# Interface edits in a nanobody against a Helicobacter hepaticus lipoprotein carrier

The target is the outer-membrane lipoprotein carrier protein of Helicobacter hepaticus.

Target sequence: ENLQSIEADFEQIAVNEDGVPTRYEGHIIGKMPSKVKWDYKAPLQKEIYMNKNEVIMYEPRLEQVSHSRLKDKADFLSILKSAKKHNDGTYHTKVDGIEYVLFIDKAQKPERIEFVDSMGVKTTLKLKNVKLNGAISDKKFVFVPPQGVEIVELHSR

Starting nanobody, with both chains numbered sequentially as shown: EVQLVESGGGLVKPGGSLRLSCAASGRTFSDRTMAWFRQAPGKEREFVSAISWNGSTNYADSVKGRFTISRDNAKNSLYLQMNSLRAEDTAVYYCAALVDLPLGYSGSYLYYWGQGTLVTVSS

Backbone model:
């Protein structure tokens, strides 16, 4: 009824104008009001921790941690909360010029999100094994940097 | 720390060509989508072209058919071949390395930026 947490497996498909899809897979957890962790497993491993406007990304193959504070707060949870139903049964929201289309399955669980990013890349995020409102420890959203890893400040623009 | 240094800018007549280069330091080049952006005087920085880590390309409509992006991962270098240049192509051109984010954040990318190289297309 009220979303407090979400856990799912995902497949992300990104398609450039060349039409060749790039596929990623992983696991996502989210906990209200604003904690999200993305755990990309293939083809490139990375962990992305989000809370409000703060983003931490760990890329173990590169031994790099990236940190940023973003101006916009359109994360996975905010899209689920803010999307509005249209006549065709899909849900839409727009953040920073990008329109997100959310598809809900018959069990009222999020099934996929589609959008075109600022560079024209068409992306589909498919969700599987969706679990809503389970208990998720706050510790799962805390990143502890590995020893000796460089932390780099980056900007969204 | 990653550094990006552009070169190859200059003054060229309409219809001419230039080839821009971007040299990247650090070990992250081959894993990144690389891109060119440009900023004309008094305008916001705008997307020109990108090439993903797997070689897929994307172009702004205004440059399709005239500009070609390429990369050489062995040399950590990004290139932009600009043909049939027009006055409206006059801008500072920036090399960028993109850090992909999940959906929803400012176009889903964080950026390393170069310092820029000036291209002037004028009679």
């Amino acid at each position: 009824e009220n979303l407090q947490s979400i856990e799912a497996d995902f497949e992300q498909i990104a398609v450039n104008e060349d039409g060749v899809p790039t596929r990623y897979e992983g696991h996502i957890i989210g906990k209200m009001p604003s904690k999200v962790k993305w755990d990309y497993k293939a083809p490139l491993q990375k962990e992305i921790y989000m809370n409000k406007n703060e983003v931490i990304m760990y890329e173990p193959r590169l031994e790099q941690v990236s940190h940023s504070r973003l101006k916009d707060k359109a994360d996975f949870l905010s899209i689920l909360k803010s999307a509005k139903k249209h006549n065709d049964g899909t849900y839409h929201t727009k953040v920073d010029g990008i329109e997100y289309v959310l598809f809900i399955d018959k069990a009222q669980k999020p099934e996929r999100i589609e959008f075109v990013d600022s560079m024209g890349v068409k992306t589909t995020l498919k969700l599987k094994n969706v679990k809503l409102n389970g208990a998720i420890s706050d510790k799962k959203f805390v990143f502890v940097p590995p020893q000796g890893v460089e932390i780099v400040e980056l900007h969204s623009r | 720390e990653v550094q990006l240094v552009e070169s190859g800018g200059g003054l060229v007549k309409p219809g001419g060509s230039l080839r821009l280069s971007c040299a990247a330091s650090g070990r992250t080049f081959s894993d990144r989508t690389m891109a060119w952006f440009r900023q004309a005087p008094g305008k916001e920085r705008e997307f020109v072209s990108a090439i993903s880590w797997n070689g897929s390309t994307n172009y702004a409509d205004s440059v399709k058919g005239r500009f070609t992006i390429s990369r050489d991962n062995a040399k950590n270098s990004l290139y932009l071949q600009m043909n049939s240049l027009r006055a409206e192509d006059t801008a500072v051109y920036y090399c960028a390395a993109l850090v992909d984010l999940p959906l929803g954040y400012s176009g889903s990318y964080l950026y390393y930026w170069g310092q820029g190289t000036l291209v002037t297309v004028s009679s």

All structures and binding effects here come from computed models of the complex, not from measurement.

## Arg27Val/Tyr105Lys

Arg27Val/Tyr105Lys, compared with the starting design, is predicted to reduce affinity slightly. In CDR1, valine gives up the salt bridge to target Glu63. In CDR3, a ring that lay against target Met50, Val55, Leu70 and Asp75 becomes a lysine, which bonds to the backbone of target Ala74 but sits beside the like charge of Lys73. Either edit could carry the cost.

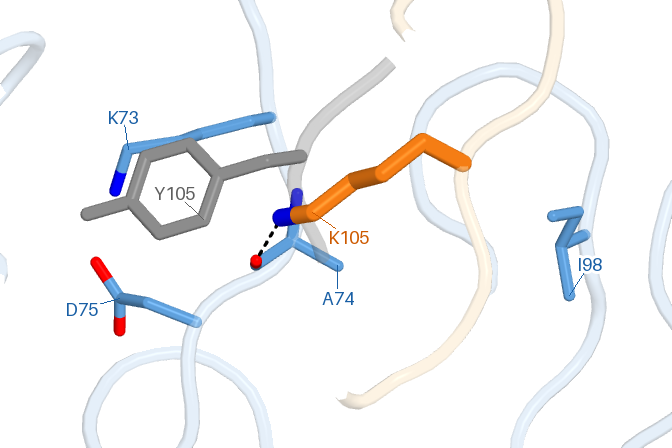
Tyr105Lys near target Lys73, Ala74 and Asp75, with the old side chain gray, the new one orange and target residues blue. Only one of the repeated predictions is pictured each time, with dashes for its possible hydrogen bonds; the description keeps to bonds found in a majority of the models.

## Leu103Val

Applied to this binder, Leu103Val is predicted to be neutral for binding. The shorter CDR3 side chain no longer reaches target Ile113 but still meets Trp38, Tyr100, Phe115 and Leu125. That hydrophobic cluster seems to accept either aliphatic residue, and the leucine stays.

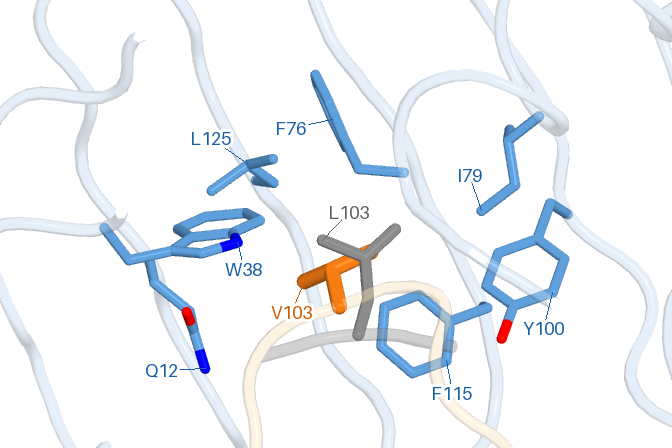
Leu103Val among target Trp38, Tyr100, Phe115 and Leu125.

## Asn54Phe/Ser56Gln

The Asn54Phe/Ser56Gln mutant is expected to lose a little affinity. In CDR2, phenylalanine trades a hydrogen bond to target Thr22 for packing, while glutamine bonds to target Asn16 and the Val20 backbone. Losses elsewhere may outweigh these bonds: binder Trp53 leaves target Thr22, and binder Arg27 loses its salt bridge.

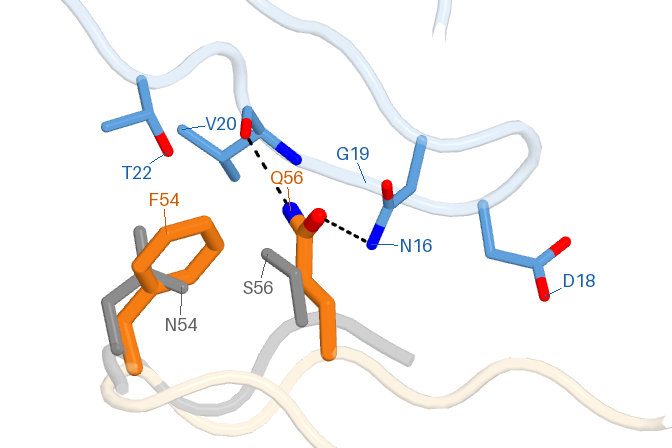
Asn54Phe and Ser56Gln beside target Asn16, Val20 and Thr22.

## Asn54Asp

Were the binder to take on Asn54Asp, the predicted result would be no real change in binding. Aspartate has nearly the shape of asparagine and keeps the hydrogen bond to target Thr22, with no apparent benefit from its charge.

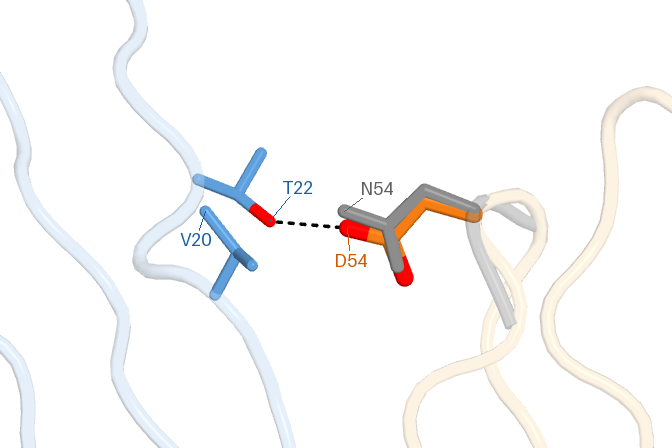
Asn54Asp next to target Val20 and Thr22.

## Asn54Leu

Asn54Leu is predicted to preserve the affinity of the best design so far, still the starting one. Leucine rests against target Thr22 but cannot hydrogen-bond through its side chain, so that bond appears dispensable.

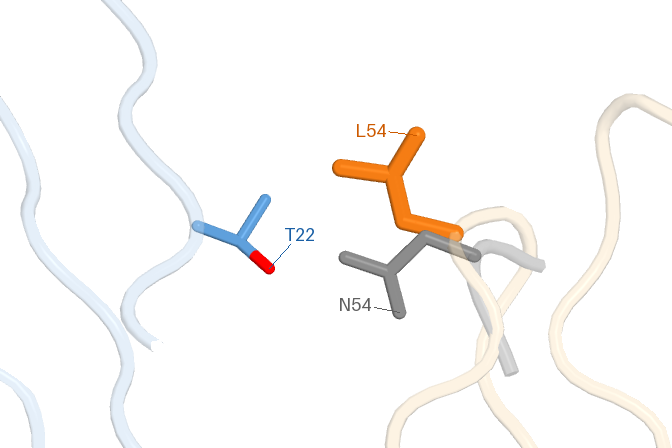
Asn54Leu with target Thr22.

## Asp31Ile/Asn58His/Tyr59His

In this binder, Asp31Ile/Asn58His/Tyr59His is modelled as neutral. Isoleucine in CDR1 forfeits the salt bridge to target Arg61 and lies against Leu44 and Leu62. Both CDR2 histidines keep the existing bonds involving backbone atoms and add hydrogen bonds to target Glu17. The gains and losses may simply cancel.

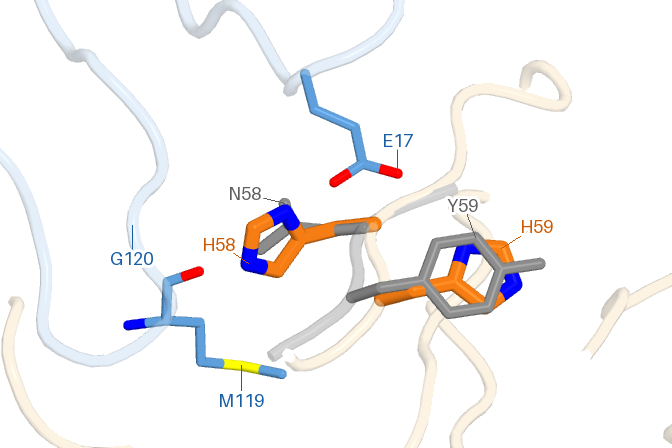
Asn58His and Tyr59His near target Glu17, Met119 and Gly120.

## Arg32Tyr/Pro102Ala/Tyr111Phe

The Arg32Tyr/Pro102Ala/Tyr111Phe mutant is predicted to lose affinity. Tyrosine in CDR1 replaces a salt bridge to target Glu59 with a hydrogen bond to Gln64. In CDR3, alanine lacks the proline ring that fitted against target Trp38, Ile48 and Met50, while phenylalanine retains the backbone pairing with target His155. The first two edits look more disruptive, but the whole pose moves and their effects cannot be separated.

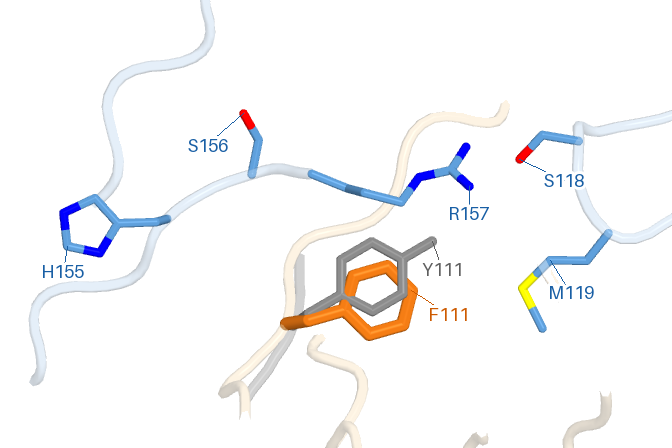
Tyr111Phe alongside target His155, Ser156 and Arg157.

## Ser56Lys/Ser106Tyr

With Ser56Lys/Ser106Tyr, predicted binding would stay about the same. Lysine bonds to target Thr22 and the Val20 backbone. Tyrosine in CDR3 drops a hydrogen bond to target Asp72 and spreads over Ala74, Asp75, Ile79, Val95 and Tyr100. The extra contact brings no clear gain, perhaps because binder Thr28, Trp53 and Pro102 each lose some packing.

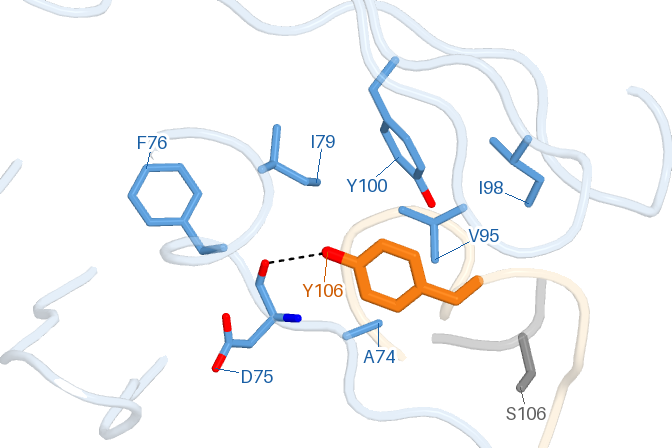
Ser106Tyr among target Asp75, Ile79, Val95 and Tyr100.

## Arg27Ile/Gly104Ile

Arg27Ile/Gly104Ile, set against the best design so far, is predicted to reduce affinity. Before the edits, the arginine pairs with target Glu63 and the CDR3 glycine's backbone bonds to target Tyr100. The mutant cannot be placed reliably on the target, so its contacts offer no explanation.

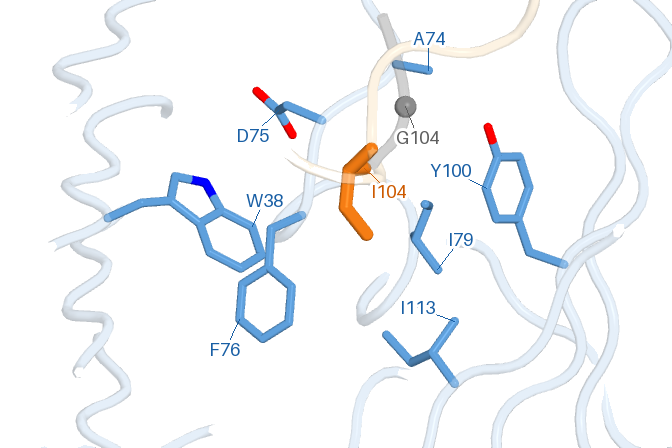
Gly104Ile in a tentative pose near target Trp38, Phe76 and Tyr100.

## Trp53Thr/Tyr105Asn/Tyr109Arg

Applied together, Trp53Thr/Tyr105Asn/Tyr109Arg is predicted to be slightly detrimental. Threonine in CDR2 loses the tryptophan's packing against target Thr22 and Pro43 and its bond to Tyr24, and the new asparagine only grazes the target. Arginine in CDR3 forms a salt bridge with target Asp117 and a backbone pairing with Arg157. These may partly offset the lost aromatic surface, though the binder also settles differently.

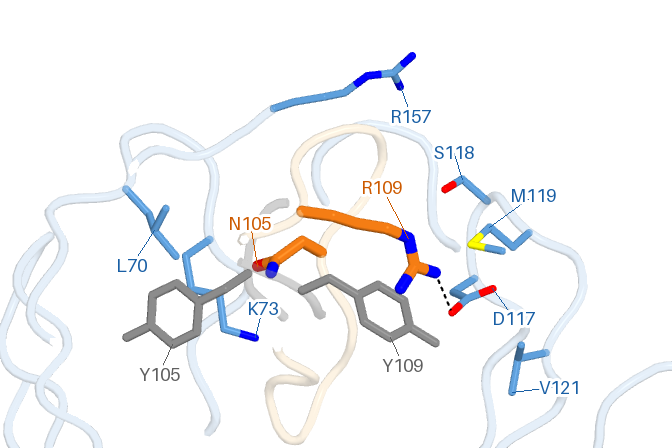
Tyr105Asn and Tyr109Arg near target Leu70, Asp117, Met119 and Arg157.

## Arg32Tyr/Asn54Asp/Leu101Gly

The Arg32Tyr/Asn54Asp/Leu101Gly mutant is expected to lose affinity. Tyrosine again cannot form the salt bridge to target Glu59, glycine removes CDR3 packing against target Leu70, and the binder repositions. Since Asn54Asp alone is neutral and still bonds to target Thr22 here, suspicion falls on the other two edits.

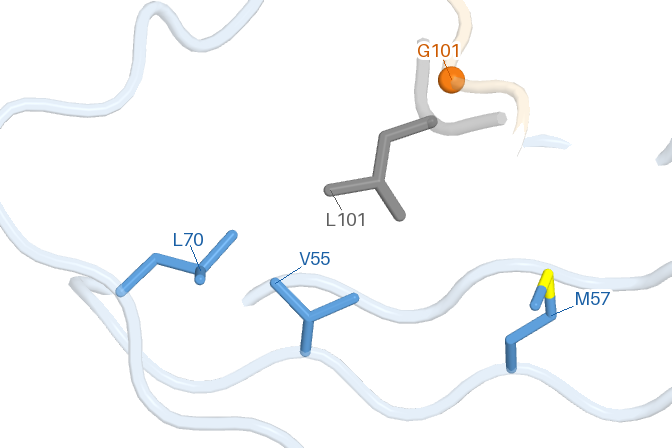
Leu101Gly near target Val55, Met57 and Leu70.

## Thr28Ser

Were the binder to take on Thr28Ser, the computed result would be an improvement in binding. This CDR1 residue touches target Leu62 with or without its methyl group, so the contacts do not explain the gain. The edit is carried forward, and this mutant becomes the best design so far.

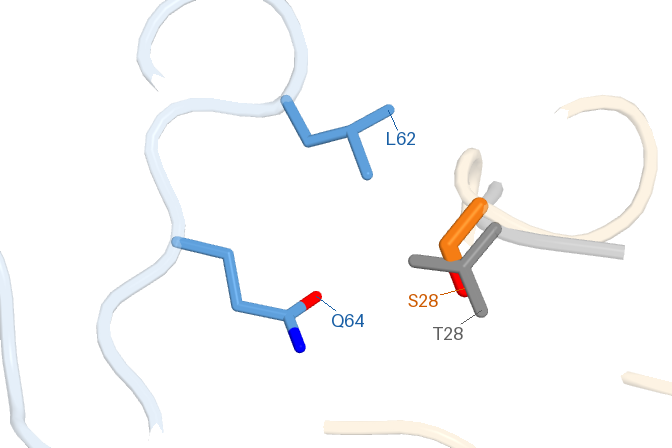
Thr28Ser beside target Leu62 and Gln64.

## Ser56Arg/Thr57Tyr

Ser56Arg/Thr57Tyr, compared with that design, is predicted to enhance affinity greatly. Where serine only brushed target Asn16, Asp18 and Val20, arginine lies along them and forms a salt bridge with Asp18. Tyrosine covers target Glu17 and Asp18, and its backbone bonds to Glu17 where the threonine's bonded to Asp18. Added packing and a complementary charge plausibly suit this acidic loop. Both CDR2 edits are kept.

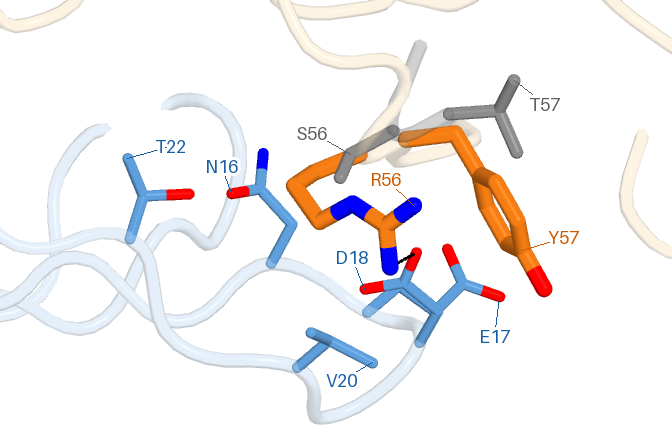
Ser56Arg and Thr57Tyr along target Asn16, Glu17, Asp18 and Val20.

## Asp31Tyr/Tyr57Thr/Tyr109Phe

On this new background, Asp31Tyr/Tyr57Thr/Tyr109Phe is predicted to be detrimental to binding. Binder residue 31 sheds a like-charge approach to target Glu59 but also its salt bridge to Arg61. Threonine keeps the backbone bond to target Glu17 without the ring's packing, and phenylalanine gains contact with target Met119. The lost bridge and packing are plausible causes, though neither is isolated.

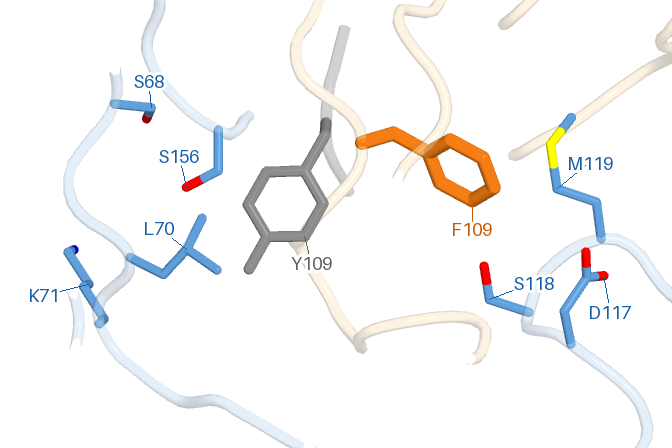
Tyr109Phe near target Asp117, Met119 and Ser156.

## Tyr109Trp

The Tyr109Trp mutant is expected to keep the affinity of the best design so far, in which the tyrosine only skims target Ser156. Tryptophan reaches target Met119 and pairs its backbone with that of Arg157. These added contacts yield no clear advantage, and tyrosine stays.

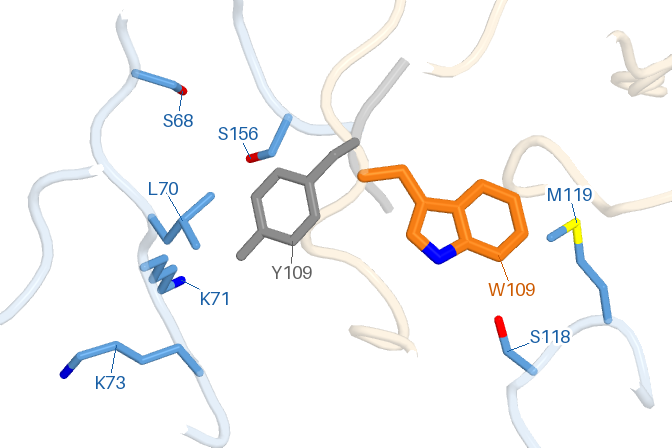
Tyr109Trp near target Ser118, Met119 and Ser156.

## Arg27Asp/Gly104Ile

Introducing Arg27Asp/Gly104Ile would leave modelled binding essentially unchanged. Aspartate keeps a backbone bond to target Arg61 but leaves Leu62, while isoleucine exchanges the bond to target Tyr100 for packing against Met50. CDR3 can apparently accommodate isoleucine in this background, which cautions against blaming it alone for the Arg27Ile/Gly104Ile result. Neither edit is kept.

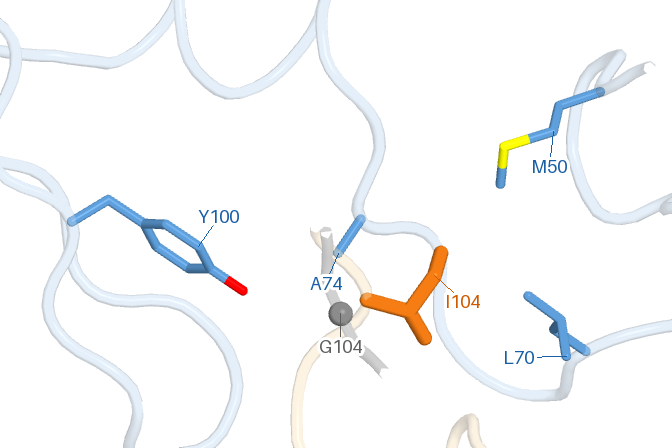
Gly104Ile among target Met50, Leu70, Ala74 and Tyr100.

## Arg56Gly/Tyr57Thr/Tyr111Gly

Arg56Gly/Tyr57Thr/Tyr111Gly is predicted to enhance affinity over the best design so far. Binder Gly56 gives up the arginine's packing and salt bridge, but Thr57 pairs with the backbone of target Glu17 and Asp18 and adds a side-chain bond to Asp18. Binder residue 111 makes only glancing contact near target Leu154 before and after, so any benefit there is probably indirect. All three edits are carried forward.

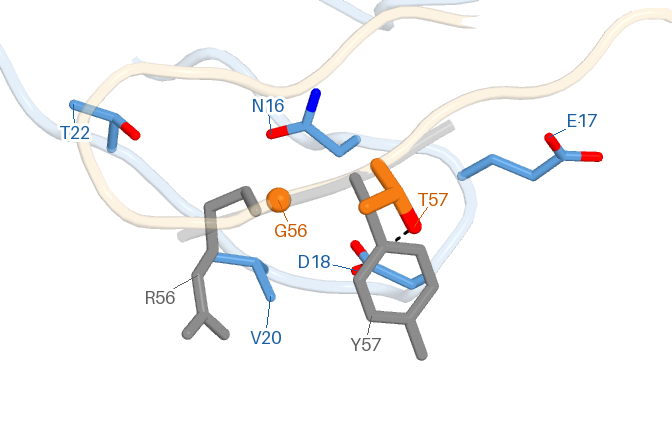
Arg56Gly and Tyr57Thr beside target Asn16, Glu17, Asp18 and Val20.

## Gly111Tyr

Applied to this binder, Gly111Tyr is predicted to be strongly detrimental. The restored tyrosine contacts target Met119, Ser156 and Arg157 and pairs with the His155 backbone, so its own contacts do not explain the loss. Elsewhere, binder Arg45 leaves target Arg157 and binder Trp53 leaves target Leu44. Glycine may let the nanobody seat better as a whole, and this single reversal suggests that it drives much of the preceding gain.

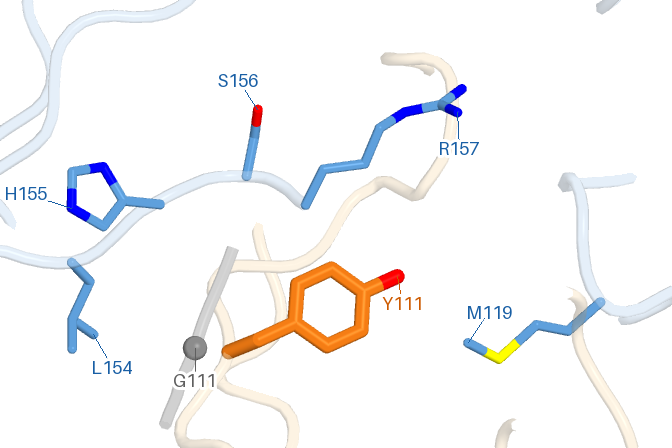
Gly111Tyr near target Met119, His155, Ser156 and Arg157.

## The best design and what the target wants

The best design overall is the one made by Arg56Gly/Tyr57Thr/Tyr111Gly. It differs from the start by Thr28Ser/Ser56Gly/Tyr111Gly and is predicted to bind far better, with a confidently modelled interface.

Final sequence: EVQLVESGGGLVKPGGSLRLSCAASGRSFSDRTMAWFRQAPGKEREFVSAISWNGGTNYADSVKGRFTISRDNAKNSLYLQMNSLRAEDTAVYYCAALVDLPLGYSGSYLGYWGQGTLVTVSS

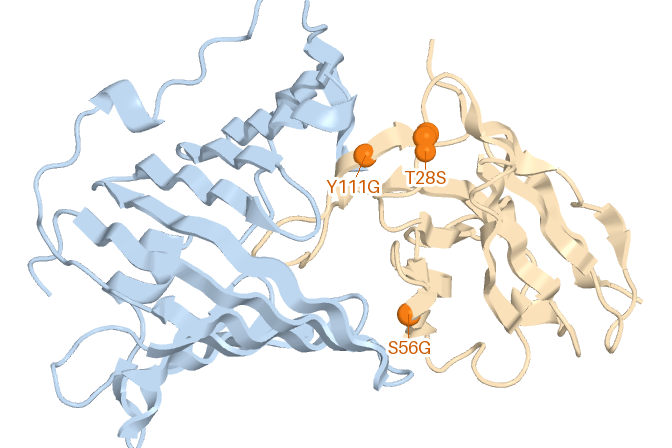
The final complex, with the target pale blue, the binder pale orange and the side chains that differ from the start as orange spheres.

The predictions favor a hydrophobic CDR3 tip, with Pro102 against target Trp38, Tyr40, Ile48 and Met50, and Leu103 against target Trp38, Phe76, Ile79, Tyr100 and Phe115. Valine also serves at 103 in the starting design. Binder Leu110 and Tyr112 cover target Leu154, while Phe47, Leu98 and Tyr109 gather around target Met119, with tryptophan tolerated at 109.

Around this core, the models favor an aromatic Trp53 in CDR2 and hydrogen bonding from binder residues 57 to 59 to the target's Asn16 to Asp18 stretch. Arginine and tyrosine work well together at binder positions 56 and 57, as do glycine and threonine when Gly111 is present, and position 54 accepts asparagine, aspartate or leucine. In CDR1, Asp31 and Arg32 complement target Arg61 and Glu59.

The clearest single-residue preferences in the binder are serine over threonine at 28 and, in the final background, glycine over tyrosine at 111. The predictions disfavor combinations that remove Arg32 while trimming Leu101 or Pro102 and, more mildly, those that put a polar residue in place of Tyr105, although none of those edits is tested alone. They also give little reason to add bulk merely to gain contacts, since larger side chains here often touch more of the target without improving predicted binding.